The target is a STAS/SEC14 domain-containing protein from Erythrobacter, of which the sequence here may represent a single domain. The site under study is a largely helical surface, and the binder is a 126-residue nanobody. All structures and binding effects described here are computed predictions, not measurements.

Target sequence: MNSLTTRHKVSRNVETGEVYFAISGFWKLEEMQAFLRELNEAAAPIVAQRTPIRVSGEMEGFVPQDRQTGEVIRDHLMMSRKYGLQRVAIVTAPVLVKLQYRRLSQGIEVEFFDSRNEAIAWLRRP

Starting nanobody: QVQLQESGGGLVQAGGSLTLSCAVSGLLFGINSVGWFRQAPGKEREFVAAISTSGSKTYYTDSVKGRFTISRDNAKNTVFLQMNSLKPEDTAVYYCAAGLIFIPDPRFPPYPVEYWGQGTQVTVSS

In silico complex, binder last:
Amino acid sequence: MNSLTTRHKVSRNVETGEVYFAISGFWKLEEMQAFLRELNEAAAPIVAQRTPIRVSGEMEGFVPQDRQTGEVIRDHLMMSRKYGLQRVAIVTAPVLVKLQYRRLSQGIEVEFFDSRNEAIAWLRRP
Amino acid sequence: QVQLQESGGGLVQAGGSLTLSCAVSGLLFGINSVGWFRQAPGKEREFVAAISTSGSKTYYTDSVKGRFTISRDNAKNTVFLQMNSLKPEDTAVYYCAAGLIFIPDPRFPPYPVEYWGQGTQVTVSS
């Protein structure tokens, strides 16, 4: 399987205000936009209840994205703050992806983890 | 930058129909929700209709339910407002509006609109 093939999953837990995703590969702009719409749909019940949104993203196999796709990710993150995005835990991101994501997420509380359990515990701290 | 351009306004007789279009451009189109607001002379701008990011959810203010239909064509980055059974009370400037999420809920103030169009005049004569 080509490691650049795009894959993703999205889910949520409305009770805890949490959204979960897993992504890998190198994405065309339109593919990233469709994924971000899926994230919006997953977050909608949490946005409706006016409670903080906490996100955990697994990025094993994700690679640095091109400039235009990166700009879309950044803009989505900045707008998400206005709708209650509180913090983001990123799991198993490669080093170059960590560097890109830190630049795209300035002003947002973001941490990187090697395990899902540590990420979830961190997301749930007061 | 997101840009919104309305079209389709005009003069129509009471009981008539009109279709408004909103062309959406810019890097954020694929991650936003789109809605319509209107402003009659001497009144505050009011919510009319909105469509969710995926197009799966639509929302209407009570005075237009059953008469207006909002829809989205993602391939053309265009949102439509089909207005049927028009009344003189529908006379207003109609504005296309975009944001990350529109979730009208009478228990809560609406989220701020991120982007506005220039508006298109709809005049319904008796």
């Amino acid at each position: 399987m080509n490691s650049l093939t795009t894959r993703h999953k999205v889910s949520r837990n409305v009770e805890t205000g949490e959204v979960y995703f897993a992504i890998s590969g190198f994405w065309k702009l339109e593919e990233m936009q469709a994924f971000l719409r899926e994230l919006n749909e997953a977050a909608a019940p949490i946005v409706a209840q006016r409670t903080p949104i906490r996100v955990s993203g697994e990025m094993e196999g994700f690679v640095p994205q091109d400039r235009q796709t990166g700009e879309v990710i950044r803009d989505h993150l900045m707008m998400s703050r206005k709708y209650g995005l509180q913090r983001v835990a990123i799991v198993t991101a490669p080093v170059l992806v960590k560097l890109q994501y830190r630049r795209l997420s300035q002003g947002i509380e973001v941490e990187f983890f090697d395990s899902r359990n540590e990420a979830i515990a961190w997301l749930r701290r007061p | 930058q997101v840009q919104l351009q309305e079209s389709g306004g005009g003069l129509v007789q009471a009981g008539g129909s009109l279709t408004l279009s909103c062309a959406v451009s810019g890097l954020l189109f694929g991650i936003n929700s789109v809605g319509w607001f209107r402003q009659a002379p001497g009144k505050e701008r009011e919510f009319v209709a909105a469509i969710s990011t995926s197009g799966s959810k639509t929302y209407y203010t009570d005075s237009v339910k059953g008469r207006f239909t909002i829809s989205r064509d993602n391939a053309k980055n265009t949102v439509f407002l089909q207005m049927n059974s028009l009344k003189p009370e529908d006379t207003a400037v109609y504005y296309c509006a975009a944001g990350l999420i529109f979730i009208p809920d009478p228990r809560f103030p609406p989220y701020p609109v991120e982007y506005w169009g220039q508006g298109t005049q709809v005049t319904v004569s008796s």

Residues are numbered sequentially along each chain, without an antibody numbering scheme. The site draws on two stretches of the target, Leu29 to Arg50 and Gln68 to Tyr83. Each step edits the nanobody and is compared with the reference, the best design up to that point. The first reference is the starting nanobody, which has no reliable modelled pose.

On a first pass, G30Y in CDR1 seems to hurt predicted binding. An aromatic ring replaces a flexible glycine, but neither version docks convincingly, so contacts cannot explain the loss.

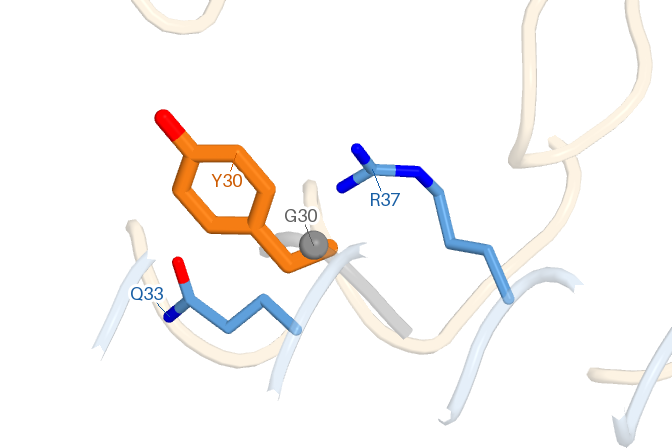
G30Y near target Gln33 and Arg37, with the old side chain gray, the new one orange and target residues blue. In every panel, a dashed line is a polar contact in that particular model; some don't hold up in repeat predictions, and the text doesn't count them.

L100P, in CDR3, is classed as reducing computed affinity. Proline restricts the backbone and removes its amide hydrogen, though with the pose still unsettled neither effect can be tied to the result.

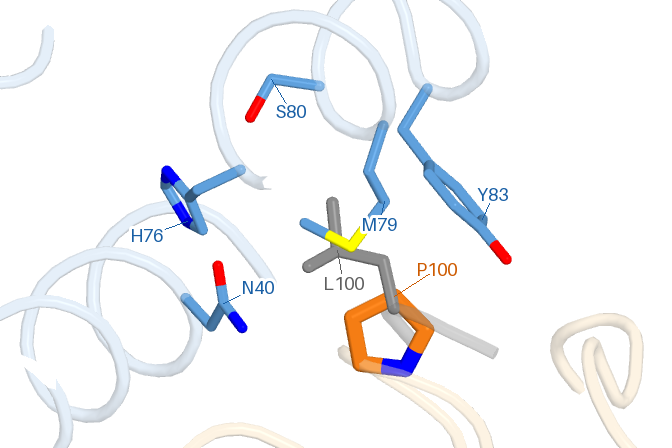
L100P beside target His76, Met79 and Tyr83.

After I31A in CDR1, S56R in CDR2 and Y111I in CDR3, the binder is expected to lose affinity relative to the reference. Two side chains shrink and one gains a positive charge. No dependable pose emerges, and their effects cannot be separated.

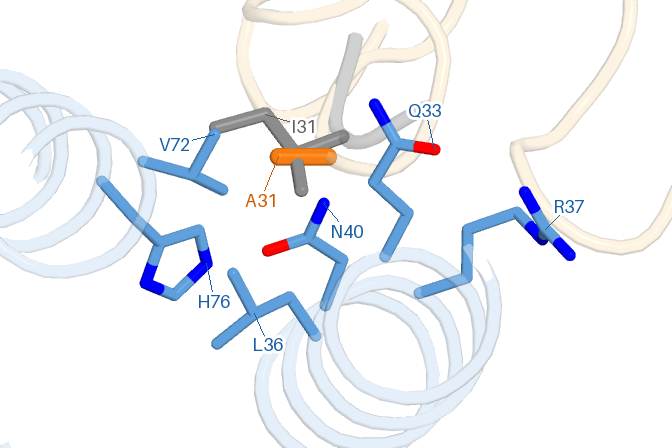
I31A near target Gln33, Leu36 and Asn40.

S52Q in CDR2, with L100D and P109W in CDR3, amounts to a predicted setback. The edits lengthen a polar side chain and give CDR3 a negative charge and a large ring, without resolving where the nanobody sits.

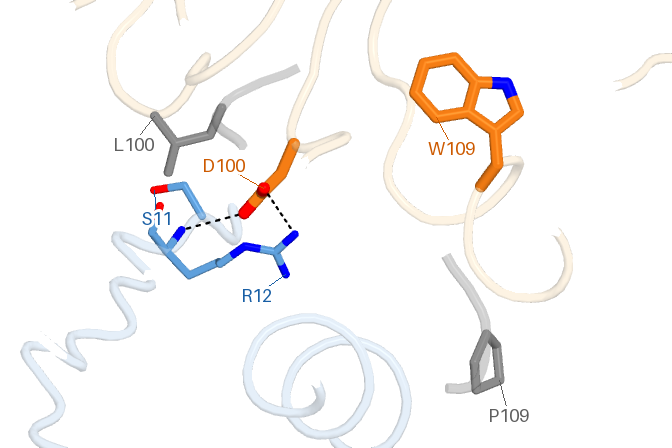
L100D and P109W with target Ser11 and Arg12, the old binder superposed on the new pose.

It would seem that G30L, S56V and L100N together leave modelled affinity lower. CDR1 and CDR2 become more hydrophobic and CDR3 more polar, but there is no trustworthy interface from which to assign a cause.

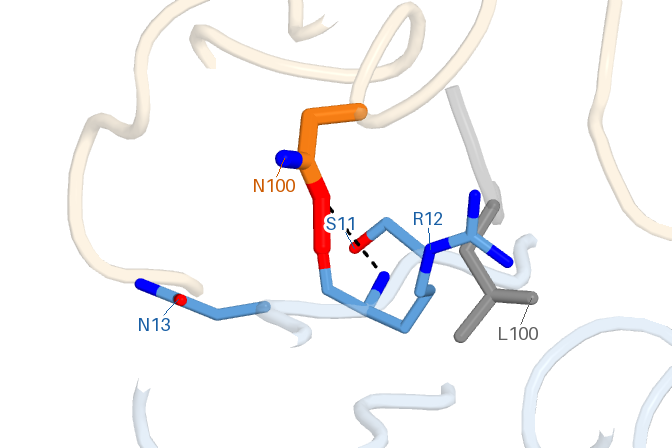
L100N with target Ser11, Arg12 and Asn13, the old binder superposed on the new pose.

The L100Q variant gives a predicted loss of affinity. Glutamine offers a polar amide in place of leucine's branched hydrocarbon, and the placement remains uncertain.

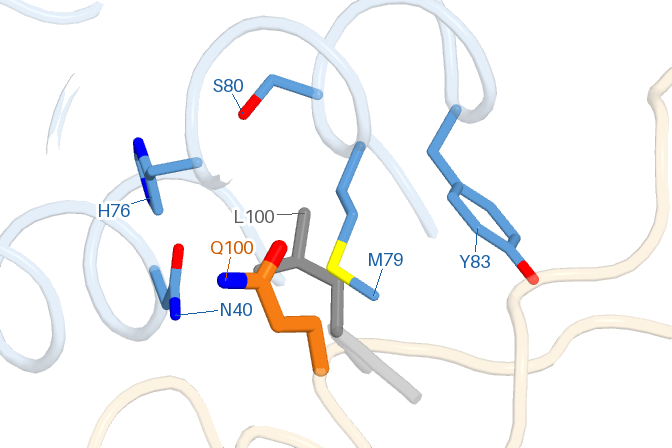
L100Q beside target His76, Met79 and Tyr83.

At first sight, L100T appears to weaken computed binding, again with no reliable pose. Since proline, glutamine and threonine each do worse as single edits, leucine's size and hydrophobicity may matter here.

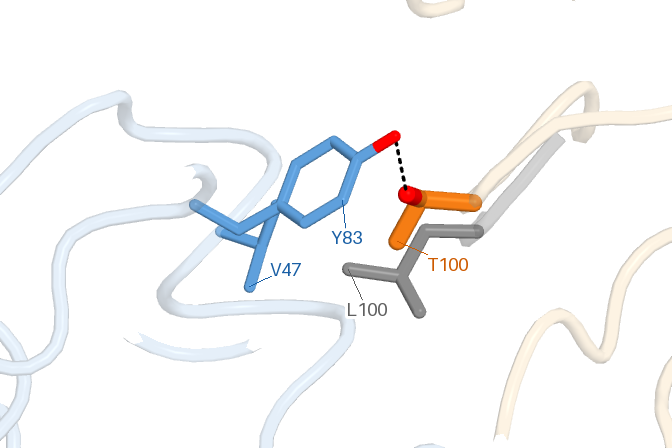
L100T with target Val47 and Tyr83, the old binder superposed on the new pose.

L27N, in CDR1, falls in the affinity-reducing class by prediction. It trades a hydrophobic side chain for a polar one of similar size, with no credible contacts to account for the outcome. The starting nanobody remains the reference.

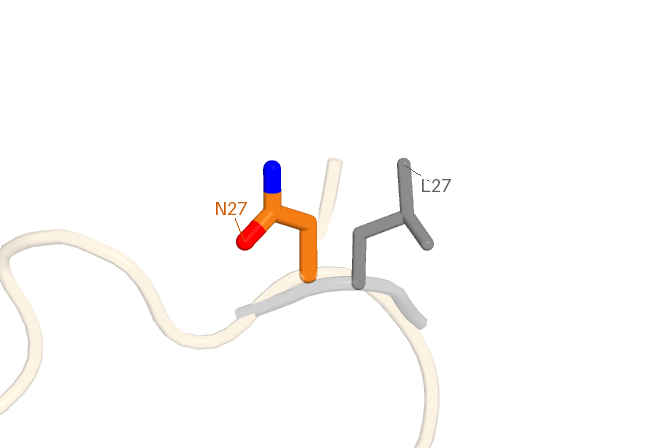
L27N, with the old binder superposed on the new pose and no target residue near enough to draw.

After L28M in CDR1, the binder is expected to gain affinity, and this design becomes the reference. A well-defined pose now appears, in which Met28 lies against the target's Asp75 and His76. Methionine is unbranched and more flexible than leucine, which may let it settle along this helix while remaining hydrophobic.

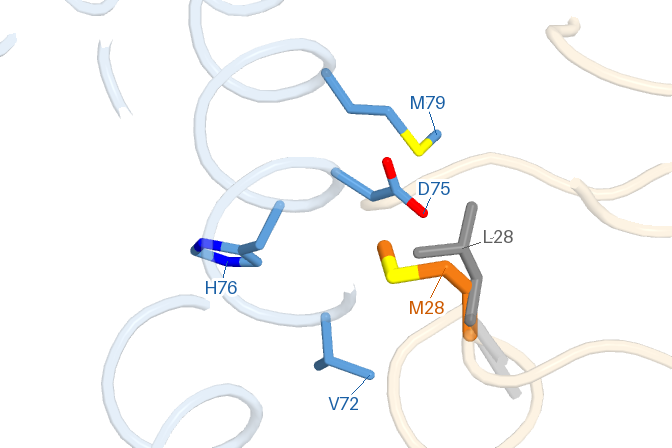
L28M beside target Val72, Asp75, His76 and Met79.

The combination of L27V, L100S and F108W is a large predicted setback. In the reference, the backbone of the binder's Leu27 hydrogen-bonds to the target's Gln33, and Phe108 in CDR3 rests against target Arg50. The binder's Leu100 sits against His76, Met79 and Tyr83, and its backbone hydrogen-bonds to that tyrosine. The variant has no dependable pose. Serine is probably too small and polar to cover Leu100's patch, in keeping with the earlier edits there, but either accompanying edit could also contribute.

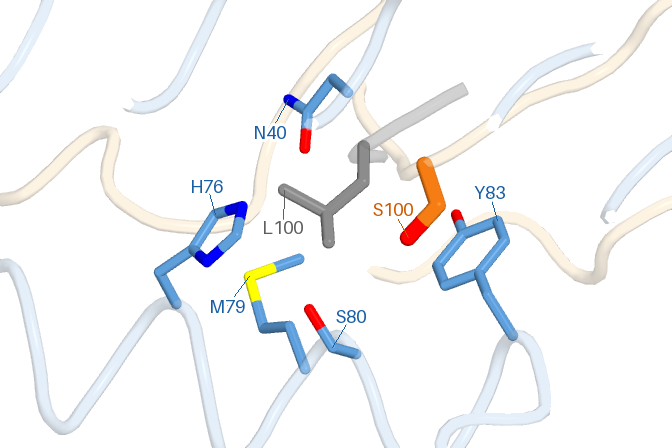
L100S with target His76, Met79 and Tyr83, the variant superposed on the earlier design's pose.

It would seem that I31V leaves predicted affinity higher, and it is carried into the reference. Like isoleucine, valine touches the target's Gln33 and Leu36 and makes a backbone hydrogen bond to Asn40. The unchanged contacts do not explain the gain, although a branched side chain one carbon smaller may fit more comfortably.

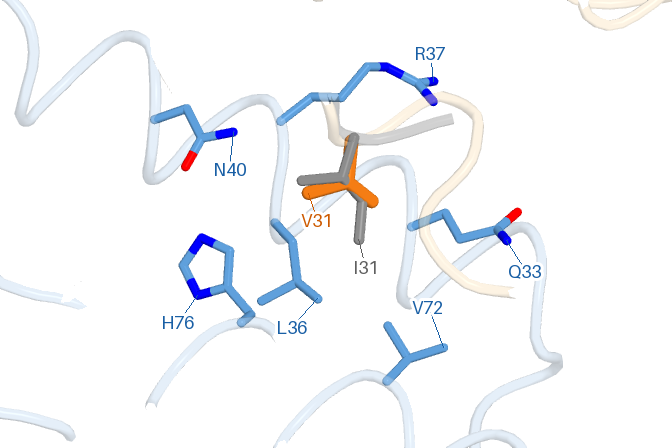
I31V beside target Gln33, Leu36 and Asn40.

The Y111L variant yields a predicted affinity gain and becomes the reference. Leucine keeps tyrosine's packing against the target's Val47, Arg50 and Tyr83 but gives up a hydrogen bond to the Val47 backbone. Nearby, the binder's backbone hydrogen bond to Arg50 passes from Pro109 to Ile103. Its Pro112 gains contact with target Lys82 and a backbone hydrogen bond to Tyr83. The smaller side chain plausibly lets CDR3 seat itself better, outweighing the lost bond.

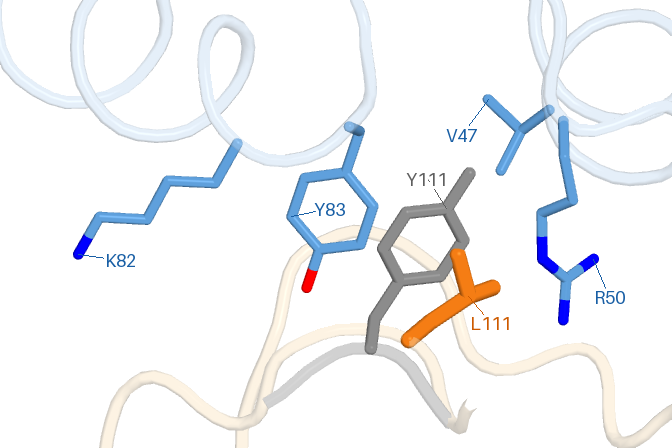
Y111L among target Val47, Arg50, Lys82 and Tyr83.

A first look at S54R, in CDR2, suggests severe harm to predicted binding. The binder's Ser54 hydrogen-bonds to the target's Glu41, whereas the arginine variant cannot be placed with confidence. Although arginine could in principle pair with glutamate, it may be too long for this position, and the target's nearby Arg37 may repel it.

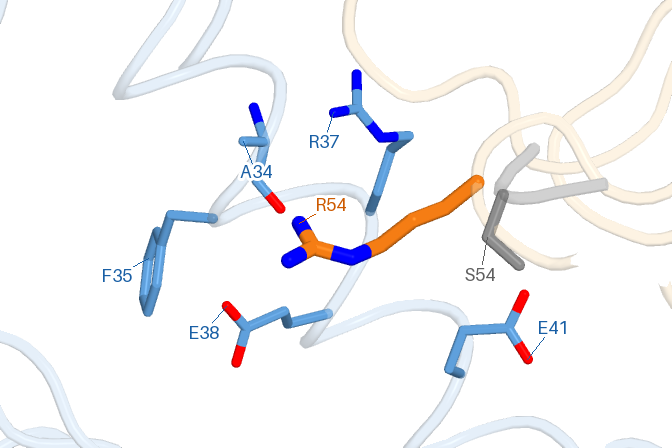
S54R with target Arg37, Glu38 and Glu41, the variant superposed on the earlier design's pose.

P112S, in CDR3, is classed as strongly reducing computed affinity. Serine retains the packing and backbone hydrogen bond with target Tyr83 but no longer reaches Lys82. The binder's Ile103 loses its contact with Ala44 and its bond to Arg50, and Leu111 leaves Val47. New contacts from Leu100 to Asn40 and from Ile101 to Ala44 evidently do not compensate. Such widespread shifts suggest that the proline ring holds the loop in shape.

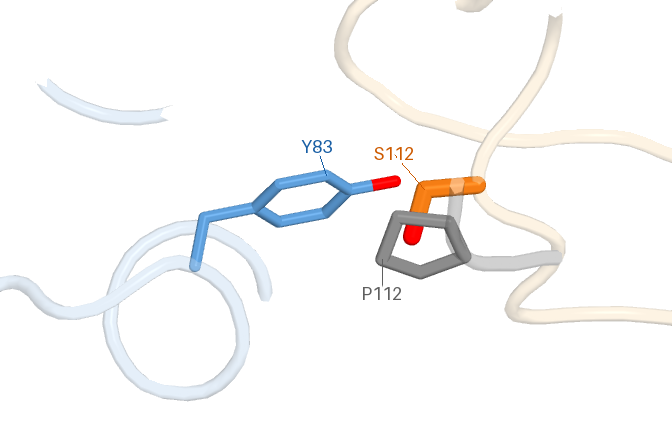
P112S beside target Tyr83, the old binder superposed on the new pose.

After T53S in CDR2, with I101L and E114L in CDR3, the binder is expected to gain affinity, and all three enter the reference. Ser53 touches the target's Arg37 as threonine does. Leu101 keeps contact with Asn40 and Val47 while exchanging Tyr83 for Ala44. Leu114 gives up glutamate's salt bridge with Lys82, but still lies against that lysine and Met79, and adds Tyr83. Elsewhere in the binder, Met28 reaches Met79 and Pro109 recovers its backbone bond to Arg50. Broader hydrophobic packing may be worth more than an exposed ion pair, though no single edit can be credited.

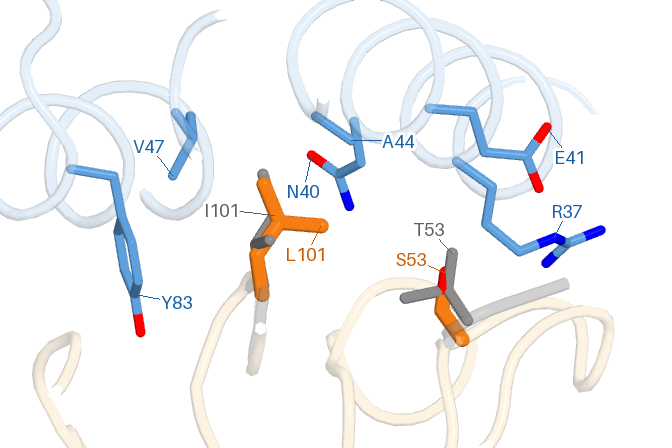
I101L and T53S with target Arg37, Asn40, Ala44 and Val47.

F108E, L111Y and L114F, all in CDR3, add up to a predicted setback, and the reference stands. Glu108 forms a salt bridge with target Arg50 but lacks phenylalanine's contact with Gln49. Tyr111 makes no lasting contact where leucine meets Val47, Arg50 and Tyr83, while Phe114 keeps the same partners as Leu114. The binder's Leu101 gains a backbone hydrogen bond to Tyr83, but Met28 loses Met79 and Pro112 loses Lys82. The return to tyrosine is a plausible cause, given the earlier Y111L result, although it is not isolated here.

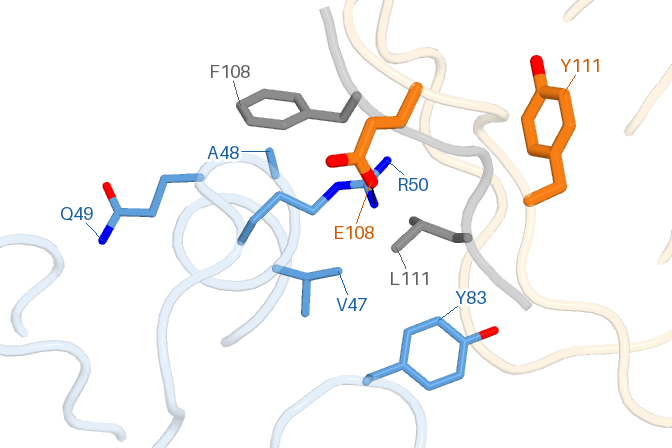
L111Y and F108E with target Val47, Gln49, Arg50 and Tyr83.

The best design overall carries L28M, I31V, T53S, I101L, Y111L and E114L. It is predicted to bind far better than the starting nanobody, with a confidently modelled interface.

Final nanobody: QVQLQESGGGLVQAGGSLTLSCAVSGLMFGVNSVGWFRQAPGKEREFVAAISSSGSKTYYTDSVKGRFTISRDNAKNTVFLQMNSLKPEDTAVYYCAAGLLFIPDPRFPPLPVLYWGQGTQVTVSS

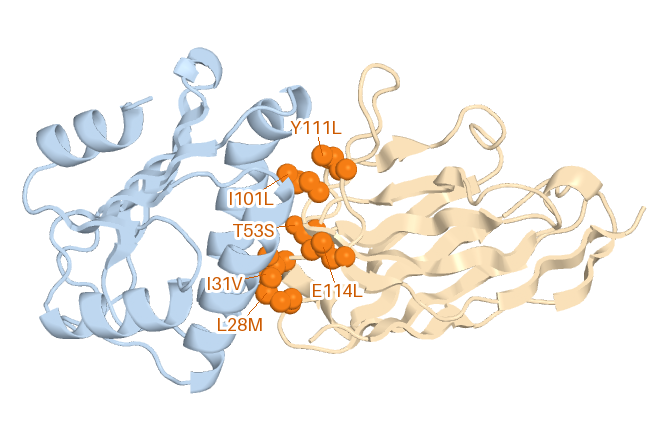
The final complex, with the target pale blue, the binder pale orange and side chains that differ from the start as orange spheres.

For this target, the predictions favor a hydrophobic CDR3 spread across both stretches of the site. Leucines at binder positions 100 and 114 cover the patch around target Met79 and Tyr83, while Leu101, Ile103, Phe108 and Leu111 cover the region from Asn40 to Arg50. Proline is preferred at 112, probably to brace the loop against Lys82 and Tyr83. In CDR1, the predictions favor Leu27 against Gln68 and Val72, a flexible methionine at 28 along the Val72 to Met79 helix, and a compact valine at 31 against Gln33 and Leu36. Polar anchoring comes largely from the binder's backbone, which bonds to Gln33, Arg37, Asn40, Arg50 and Tyr83, and from a small serine at 54 facing Glu41.

The predictions disfavor polar residues or proline at binder position 100, asparagine at 27, tyrosine at 30 or 111, arginine at 54 and serine at 112. A salt bridge is not in itself a sign of stronger modelled binding, since close packing by moderately sized hydrophobic side chains appears to count for more on this surface.